User: The target is a DUF2384 domain-containing protein from Mesorhizobium sp., possibly just one domain of it: MHVAAPDARQGAGQPTIPVELEAFFAVAEKWHLSTEEQITLLGSPGRSTFFKWKKEGGTPPPDTRERVSHMLGIWKSLRILFTQDERGEAWVRAKNRYFDGASALDVMLEGMSGIIRVRRYLDAQRGA
The starting binder is this nanobody: QVQLQESGGGLVQAGGSLRLSCAASGNISMILLMGWYRQAPGKEREFVASITLFLKIRYADSVKGRFTISRDNAKNTVYLQMNSLKPEDTAVYYCAVEALDGGVSGSSQTYWGQGTQVTVSS

Predicted complex (target, then binder):
Amino acid sequence: MHVAAPDARQGAGQPTIPVELEAFFAVAEKWHLSTEEQITLLGSPGRSTFFKWKKEGGTPPPDTRERVSHMLGIWKSLRILFTQDERGEAWVRAKNRYFDGASALDVMLEGMSGIIRVRRYLDAQRGA
Amino acid sequence: QVQLQESGGGLVQAGGSLRLSCAASGNISMILLMGWYRQAPGKEREFVASITLFLKIRYADSVKGRFTISRDNAKNTVYLQMNSLKPEDTAVYYCAVEALDGGVSGSSQTYWGQGTQVTVSS
């Protein structure tokens, strides 16, 4: 059974990037994340591994896949909560009373627990 | 548990057009990729077209210029507009979706539709 999306991408002669990583990098661009911020959010792979993932793809470890899943959930929640995409994107860096004056991004950079705190906060704002 | 509902297949004369639709429903957090594959009798299933969450599109060489893929993220629906159909396009067309489930799982999964028959007569 060779009809999955990764097989199709390899068949076109281009490097294959797992769709989770592709989505992460697209969100990272929208949030204007620095290389160091991206590395930290992905679970601190080595810089060479990070650039290999970005250029050629790879198989990130389960921790990284979970981090990406939560970050994509955060992005989706912001799209729901803010009618203008740019306001949701700015929210990520804005100082936030619920995080004791830190930004959501600052909290997410602390580690998996921080990413989950932000995800759960936004889920609560949606009534989830 | 994602369910896919395909529609739009049928019998059409060569040179004609068809539009396939596939709607995804169920416990979906996010659909990262939607695509179409086809399988003619006696042949392996082959890639036709795909479109990512951020609208990056790929086509098989055999359909470029004739087929157009699009998606409606609000409706979790992918479309395949098939123009200038040829008898060699005759196949069962399958919708495929790579999606994150609605939980906090770290992994996406691939889901397949039941397929819809497209028959192009000479």
């Amino acid at each position: 059974m060779h009809v999955a999306a990764p097989d199709a991408r390899q068949g076109a002669g281009q490097p294959t990037i797992p769709v989770e990583l592709e989505a992460f990098f697209a969100v990272a661009e929208k949030w204007h994340l620095s290389t160091e911020e991206q590395i930290t959010l992905l679970g601190s792979p080595g810089r060479s591994t990070f650039f290999k993932w970005k250029k050629e793809g790879g198989t990130p470890p389960p921790d990284t896949r979970e981090r990406v899943s939560h970050m994509l959930g955060i992005w989706k929640s912001l799209r729901i909560l803010f009618t203008q995409d740019e306001r949701g994107e700015a929210w990520v860096r804005a100082k936030n009373r619920y995080f004791d004056g830190a930004s959501a991004l600052d909290v997410m950079l602390e580690g998996m627990s921080g990413i989950i705190r932000v995800r759960r906060y936004l889920d609560a704002q949606r009534g989830a | 548990q994602v369910q896919l509902q395909e529609s739009g297949g049928g019998l059409v004369q060569a040179g004609g057009s068809l539009r396939l639709s596939c709607a995804a429903s169920g416990n979906i957090s996010m659909i990262l990729l939607m695509g179409w594959y086809r399988q003619a009798p006696g042949k392996e299933r082959e890639f036709v077209a795909s479109i990512t969450l951020f609208l990056k599109i790929r086509y098989a060489d055999s359909v470029k210029g004739r087929f157009t893929i699009s998606r409606d993220n609000a409706k979790n629906t992918v479309y395949l507009q098939m123009n200038s159909l040829k008898p060699e396009d005759t196949a069962v067309y399958y919708c495929a979706v790579e999606a994150l489930d609605g939980g906090v799982s770290g992994s996406s999964q691939t889901y397949w539709g039941q397929g819809t028959q497209v028959t192009v007569s000479s």
How does it sit on the target?

Advisor: Mostly against helices. The structures and binding effects here are all computed, not measured, and residues are numbered sequentially along each chain, without an antibody scheme.

In the nanobody's CDR1, M30 lies against target L72 and K76, L32 against V19 and E20, and L33 against V19. In CDR2, L53 meets target W75, while F54 nestles among A23, A26, V27, K30 and W75. From CDR3, E98 and S108 approach target E20, and L100 rests on S69. Framework residues Y37 and F47 touch A8, in a loop near the target's N-terminus.

User: Is binding to the target enhanced by F54N?

Advisor: No, it is predicted to be greatly diminished, and no reliable pose emerges. The phenylalanine covers a largely nonpolar patch running from target A23 to W75. Small, polar asparagine probably cannot replace that buried surface. The starting design remains the current lead.

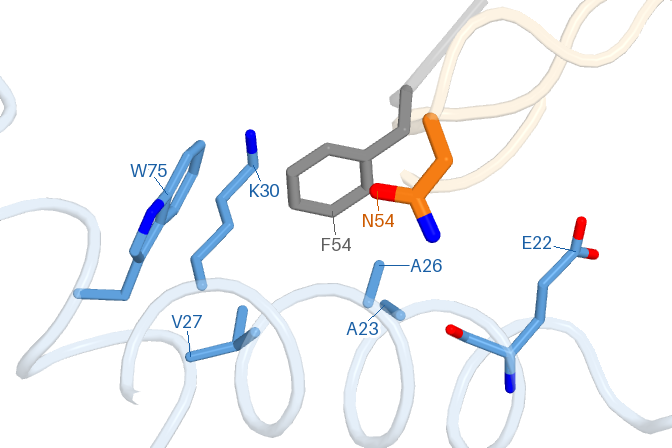
F54N overlaid on the earlier design's pose, with the old side chain gray, the new one orange, and target residues including A23, V27 and W75 blue. Only one of the repeated predictions is pictured each time, with dashes for its possible hydrogen bonds; the discussion ignores those that don't recur across predictions.

User: What would you expect L55G+E98K to do to binding?

Advisor: Probably strengthen it, so this design becomes the current lead. E98 puts a negative charge beside target E20, whereas K98 forms salt bridges with E20 and D7 while still touching V19. Nanobody L100 also reaches target L72. Position 55, in CDR2, has no lasting contact either way. Turning repulsion into attraction is a plausible explanation, though neither mutation is assessed alone.

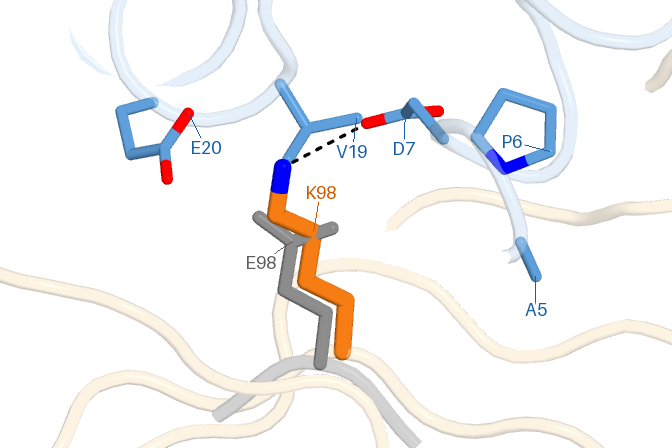
E98K with target D7, V19 and E20.

User: Could S107E+T110Y weaken the interaction?

Advisor: Unlikely; the prediction is stronger binding, and both mutations carry forward. Neither original CDR3 residue holds a steady contact. Now E107 pairs with the positive charge of target R65 and Y110 lies against A5, although K98 loses touch with V19. Either new contact could account for the gain.

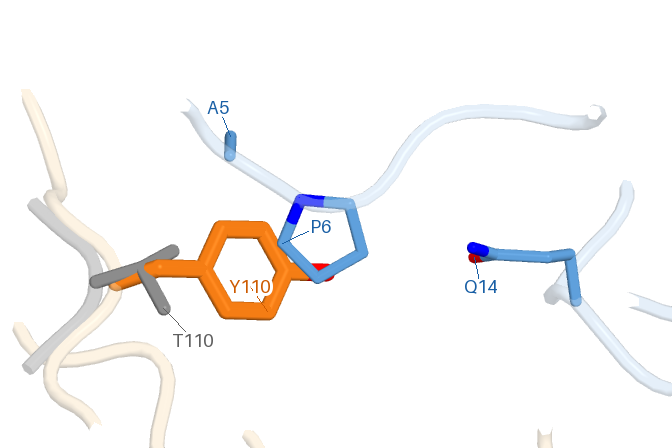
T110Y with target A5, P6 and Q14.

User: Is Q109Y worth pursuing?

Advisor: Not for binding, which is predicted to be unchanged. Q109 in CDR3 has no consistent partner, and tyrosine only grazes target H2. Nanobody F47 picks up target Q10, but these peripheral contacts seem to add little. The current lead keeps Q109.

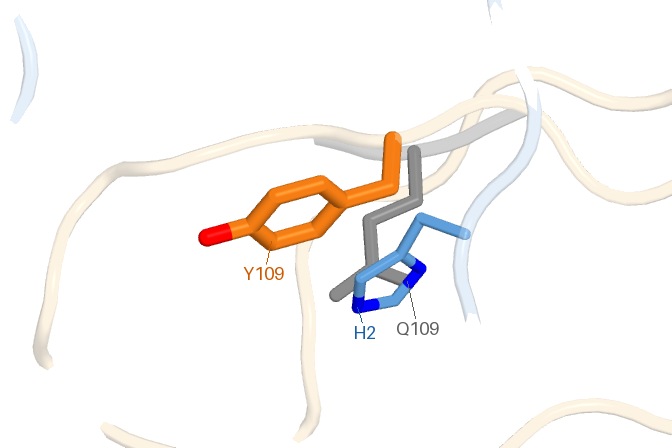
Q109Y with target H2.

User: Does R58K+S108R enhance binding?

Advisor: No, modelled binding drops sharply, so both are set aside. In the current lead, R58 of CDR2 rests on target P15, a contact lysine loses. R108 replaces serine's hydrogen bond to target E20 with a salt bridge, but also presses against the like-charged R65. The pose moves, and although K98 regains target V19, E107 loses its bridge to R65. Bulk and repulsion at 108 may be responsible, but R58K could contribute too.

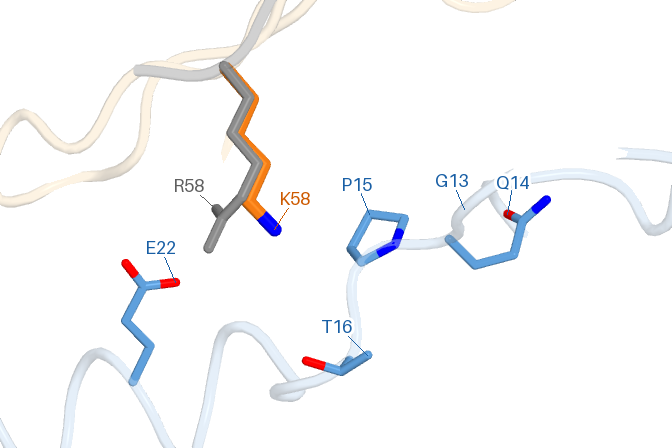
R58K with target Q14, P15, T16 and E22.

User: What should L32F do to binding strength, if anything?

Advisor: Probably weaken it. Phenylalanine keeps leucine's contacts with target V19 and E20 and reaches L72 as well, but the nanobody shifts position. The ring may be too bulky to fit between these helical residues without disturbing the rest. L32 stays.

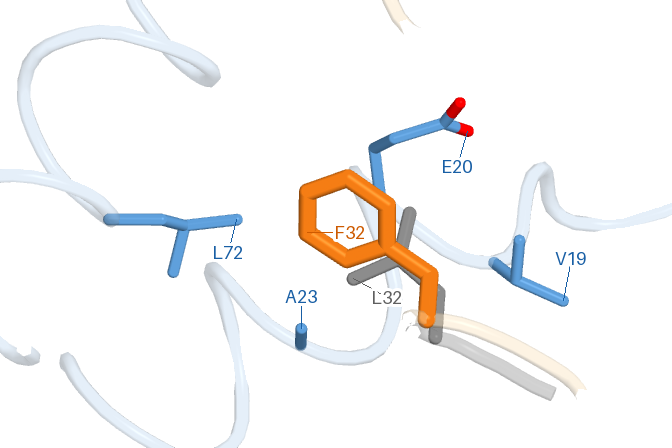
L32F with target V19, E20, A23 and L72.

User: Might S108T weaken the interaction?

Advisor: Yes, it likely does, so S108 stays. Threonine preserves the hydrogen bond to target E20 and adds packing there, while nanobody K56 loses contact with target E22. The contacts don't clearly explain the decline, though there may be little room for a branched side chain.

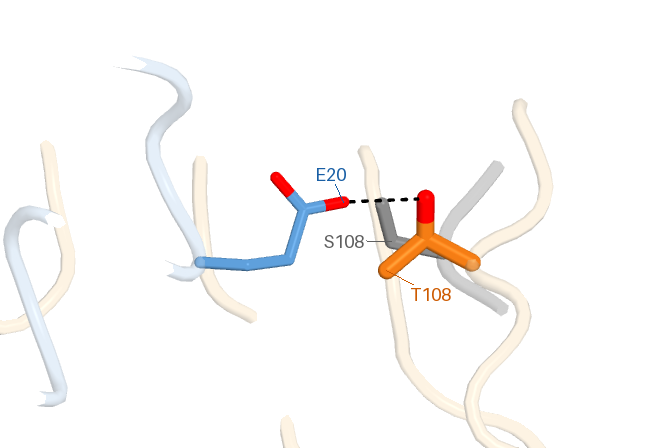
S108T with target E20.

User: Is E107D worth pursuing for binding?

Advisor: Not for binding; the prediction is about the same. Aspartate is shorter than glutamate but still forms the salt bridge with target R65, suggesting that charge matters more than reach here. The current lead retains E107.

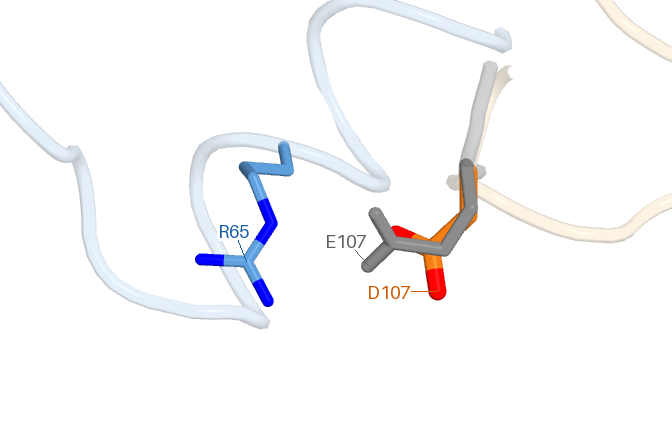
E107D with target R65.

User: Is binding enhanced by Y110P?

Advisor: No, it is predicted to be essentially unaltered. Proline keeps tyrosine's contact with target A5 and adds P6. As the pose shifts, nanobody R45 meets target V3 and nanobody A96 meets P6, but K98 loses its salt bridge to E20. The gains and the loss may cancel, and Y110 remains.

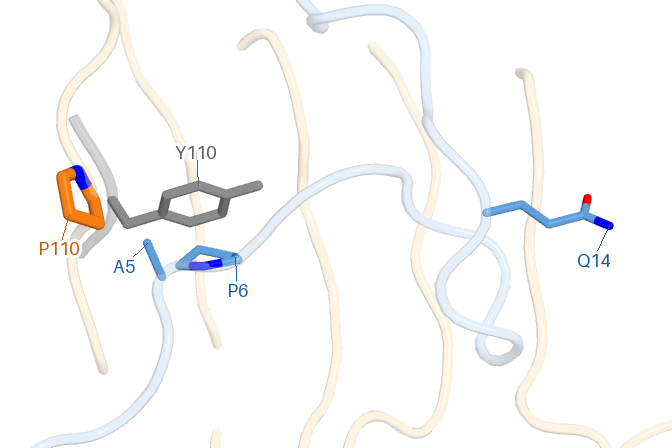
Y110P with target A5, P6 and Q14.

User: What would you expect from V104L?

Advisor: Probably no change in binding. In CDR3 of the current lead, V104 just brushes target E66. The longer leucine settles against target H70, and nanobody Y37 gains a hydrogen bond to the backbone of target A8. Those additions bring no evident benefit, so V104 is kept.

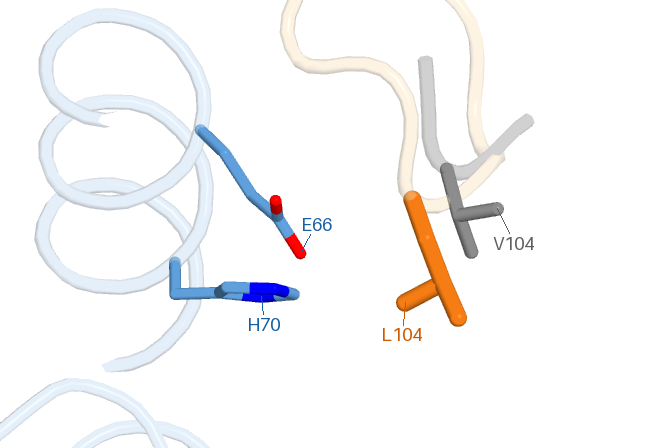
V104L with target E66 and H70.

User: Could L100Y weaken the interaction?

Advisor: Unlikely; it should strengthen it in the model, making this the current lead. L100 only skims target S69 and L72, whereas tyrosine sits firmly against S69. Nanobody E107 also gains packing against target R65. The broad ring probably fits this partly polar helix surface more closely.

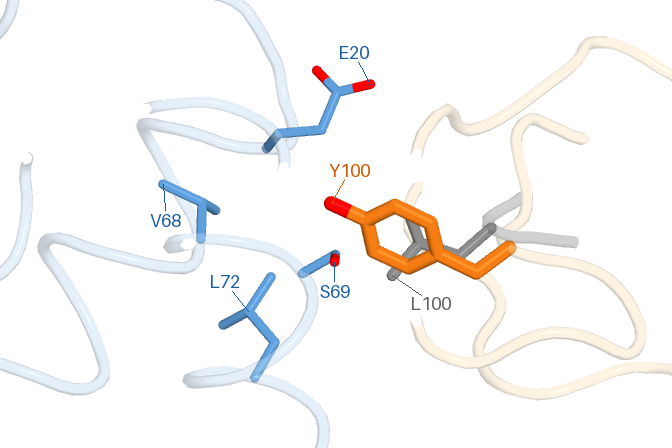
L100Y with target E20, V68, S69 and L72.

User: Is T52H worth pursuing?

Advisor: No, it is predicted to bind worse. T52 in CDR2 lightly touches target V19 and E22. Histidine contacts both, adds A23 and hydrogen-bonds to the V19 backbone. Nanobody K56 and R58 also gain salt bridges to target E22, and K98 touches V19 again. These richer contacts don't explain the loss, although burying a larger polar ring may carry a cost. T52 stays.

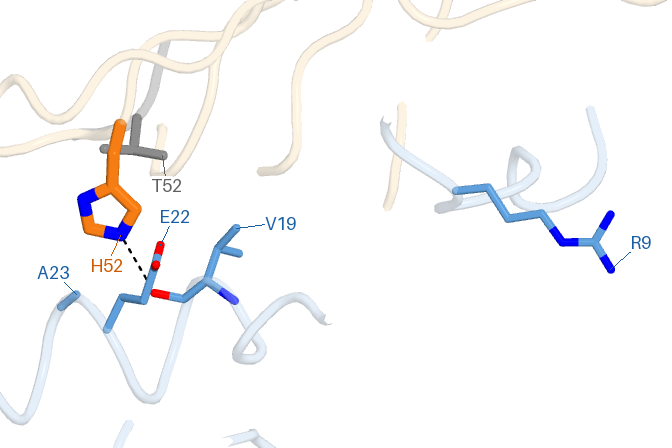
T52H with target R9, V19, E22 and A23.

User: Does L32N enhance binding?

Advisor: No, predicted binding is much diminished, with no trustworthy pose. Leucine offers a nonpolar surface to target V19 and E20, which asparagine's amide would mimic poorly. Taken with L32F, this suggests that both size and hydrophobicity matter. The current lead keeps its leucine.

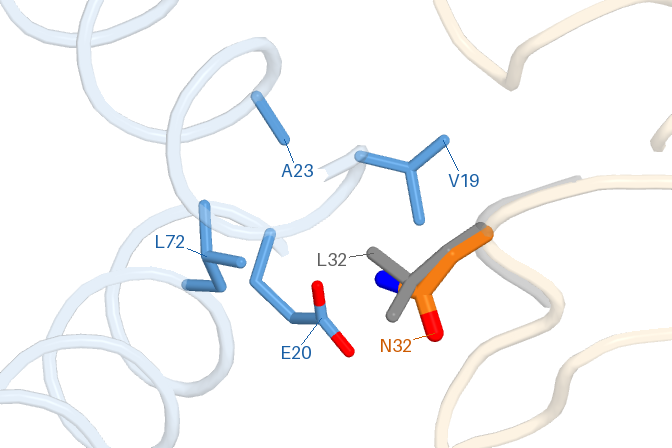
L32N overlaid on the earlier design's pose, with target V19, E20, A23 and L72.

User: What is Y110T expected to do to binding?

Advisor: Probably nothing. Restoring the original threonine trades contact with target A5 for a faint touch on P6. Since the tyrosine appears dispensable, S107E probably supplied most of their joint gain. With no advantage to switching, Y110 remains.

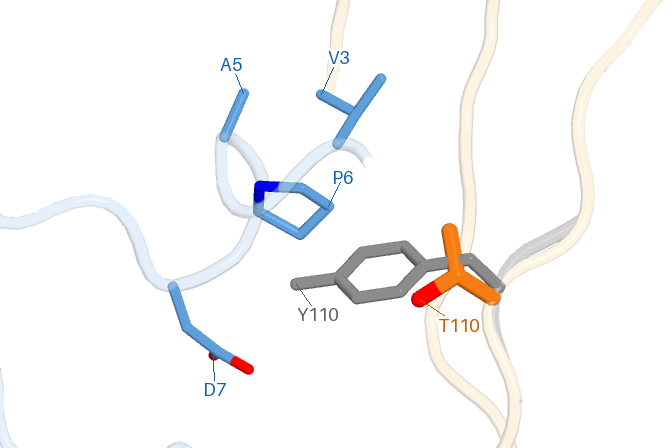
Y110T with target V3, A5, P6 and D7.

User: Could L32V+L33I weaken the interaction?

Advisor: Yes, it likely weakens it severely, and the complex cannot be placed with confidence. Both leucines normally lie against target V19, with L32 also meeting E20. The replacements are nonpolar but branch closer to the backbone, and valine is shorter, so shape may be the problem. Their effects cannot be separated, and neither is adopted.

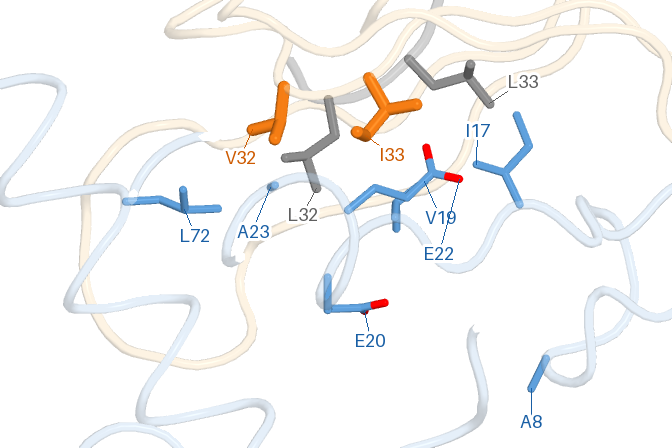
L32V+L33I with target V19, E20, A23 and L72.

User: Is M30V worth pursuing for binding?

Advisor: Yes, it is predicted to bind better and becomes the current lead. Methionine touches target L72, W75 and K76, and valine keeps L72 and K76. Meanwhile, nanobody S29 gains a hydrogen bond to target R119, as does nanobody T52 to E22. The compact side chain may let the neighboring loops settle more favorably.

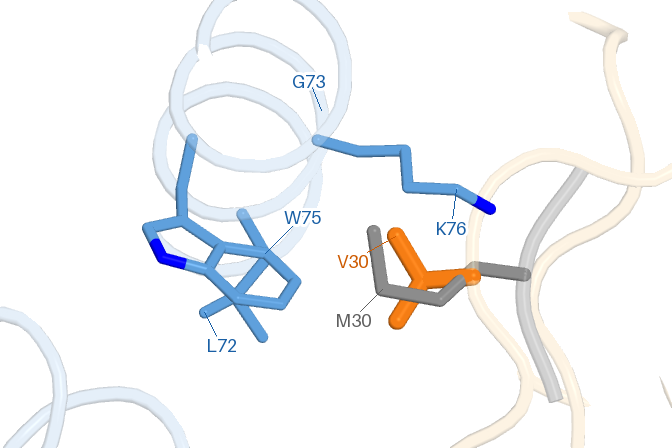
M30V with target L72, G73, W75 and K76.

User: Is binding enhanced by T52D+K98M?

Advisor: No, the predicted loss is large, and the current lead stands. Aspartate gives up threonine's hydrogen bond and packing with target E22, whose charge may repel it. Methionine touches target V19 but cannot form lysine's salt bridge with E20. Nanobody Y100 gains contact with target L72 and S108 packs against E20, while V30 loses L72. Both mutations remove partners for acidic residues, so either could be responsible.

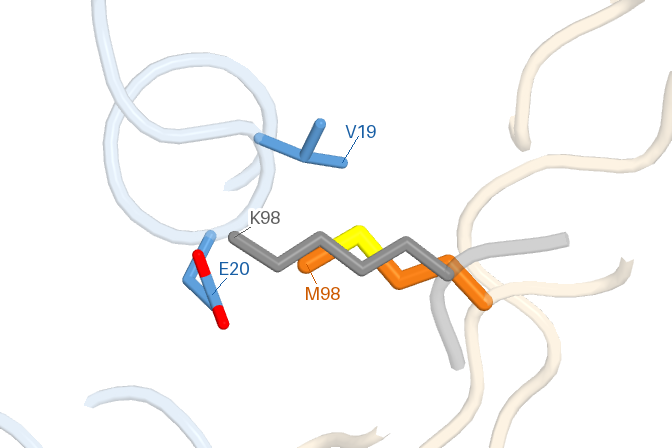
K98M with target V19 and E20.

User: Which design is best overall?

Advisor: The one carrying M30V+L55G+E98K+L100Y+S107E+T110Y, which has a confidently modelled interface and is predicted to bind far better than the start.

Its sequence is: QVQLQESGGGLVQAGGSLRLSCAASGNISVILLMGWYRQAPGKEREFVASITLFGKIRYADSVKGRFTISRDNAKNTVYLQMNSLKPEDTAVYYCAVKAYDGGVSGESQYYWGQGTQVTVSS

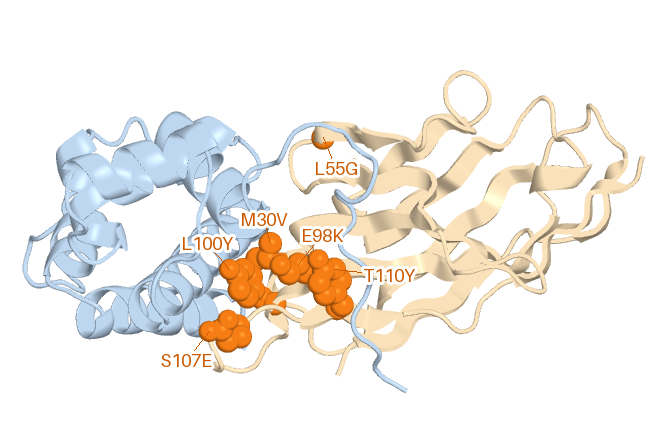
The whole final complex, with the target pale blue, the nanobody pale orange, and side chains that differ from the start as orange spheres.

User: What does this target want from a binder?

Advisor: The predictions favor well-fitted nonpolar side chains on its helices: phenylalanine at nanobody position 54 against the patch from A23 to W75, leucines at 32 and 33 against V19, and compact valine at 30 against L72 and K76. Tyrosine at 100 suits target S69.

Around these, they favor complementary polar groups: lysine at 98 and serine at 108 for target E20, threonine at 52 for E22, and either acidic residue at 107 for R65. Nanobody positions 104, 109 and 110 appear tolerant, with little to gain from the mutations tried.

They argue against asparagine at 32 or 54, reshaping L32, enlarging 52 or 108, and probably placing like charges beside target E20, E22 or R65. Extra contacts alone do not reliably improve predicted binding.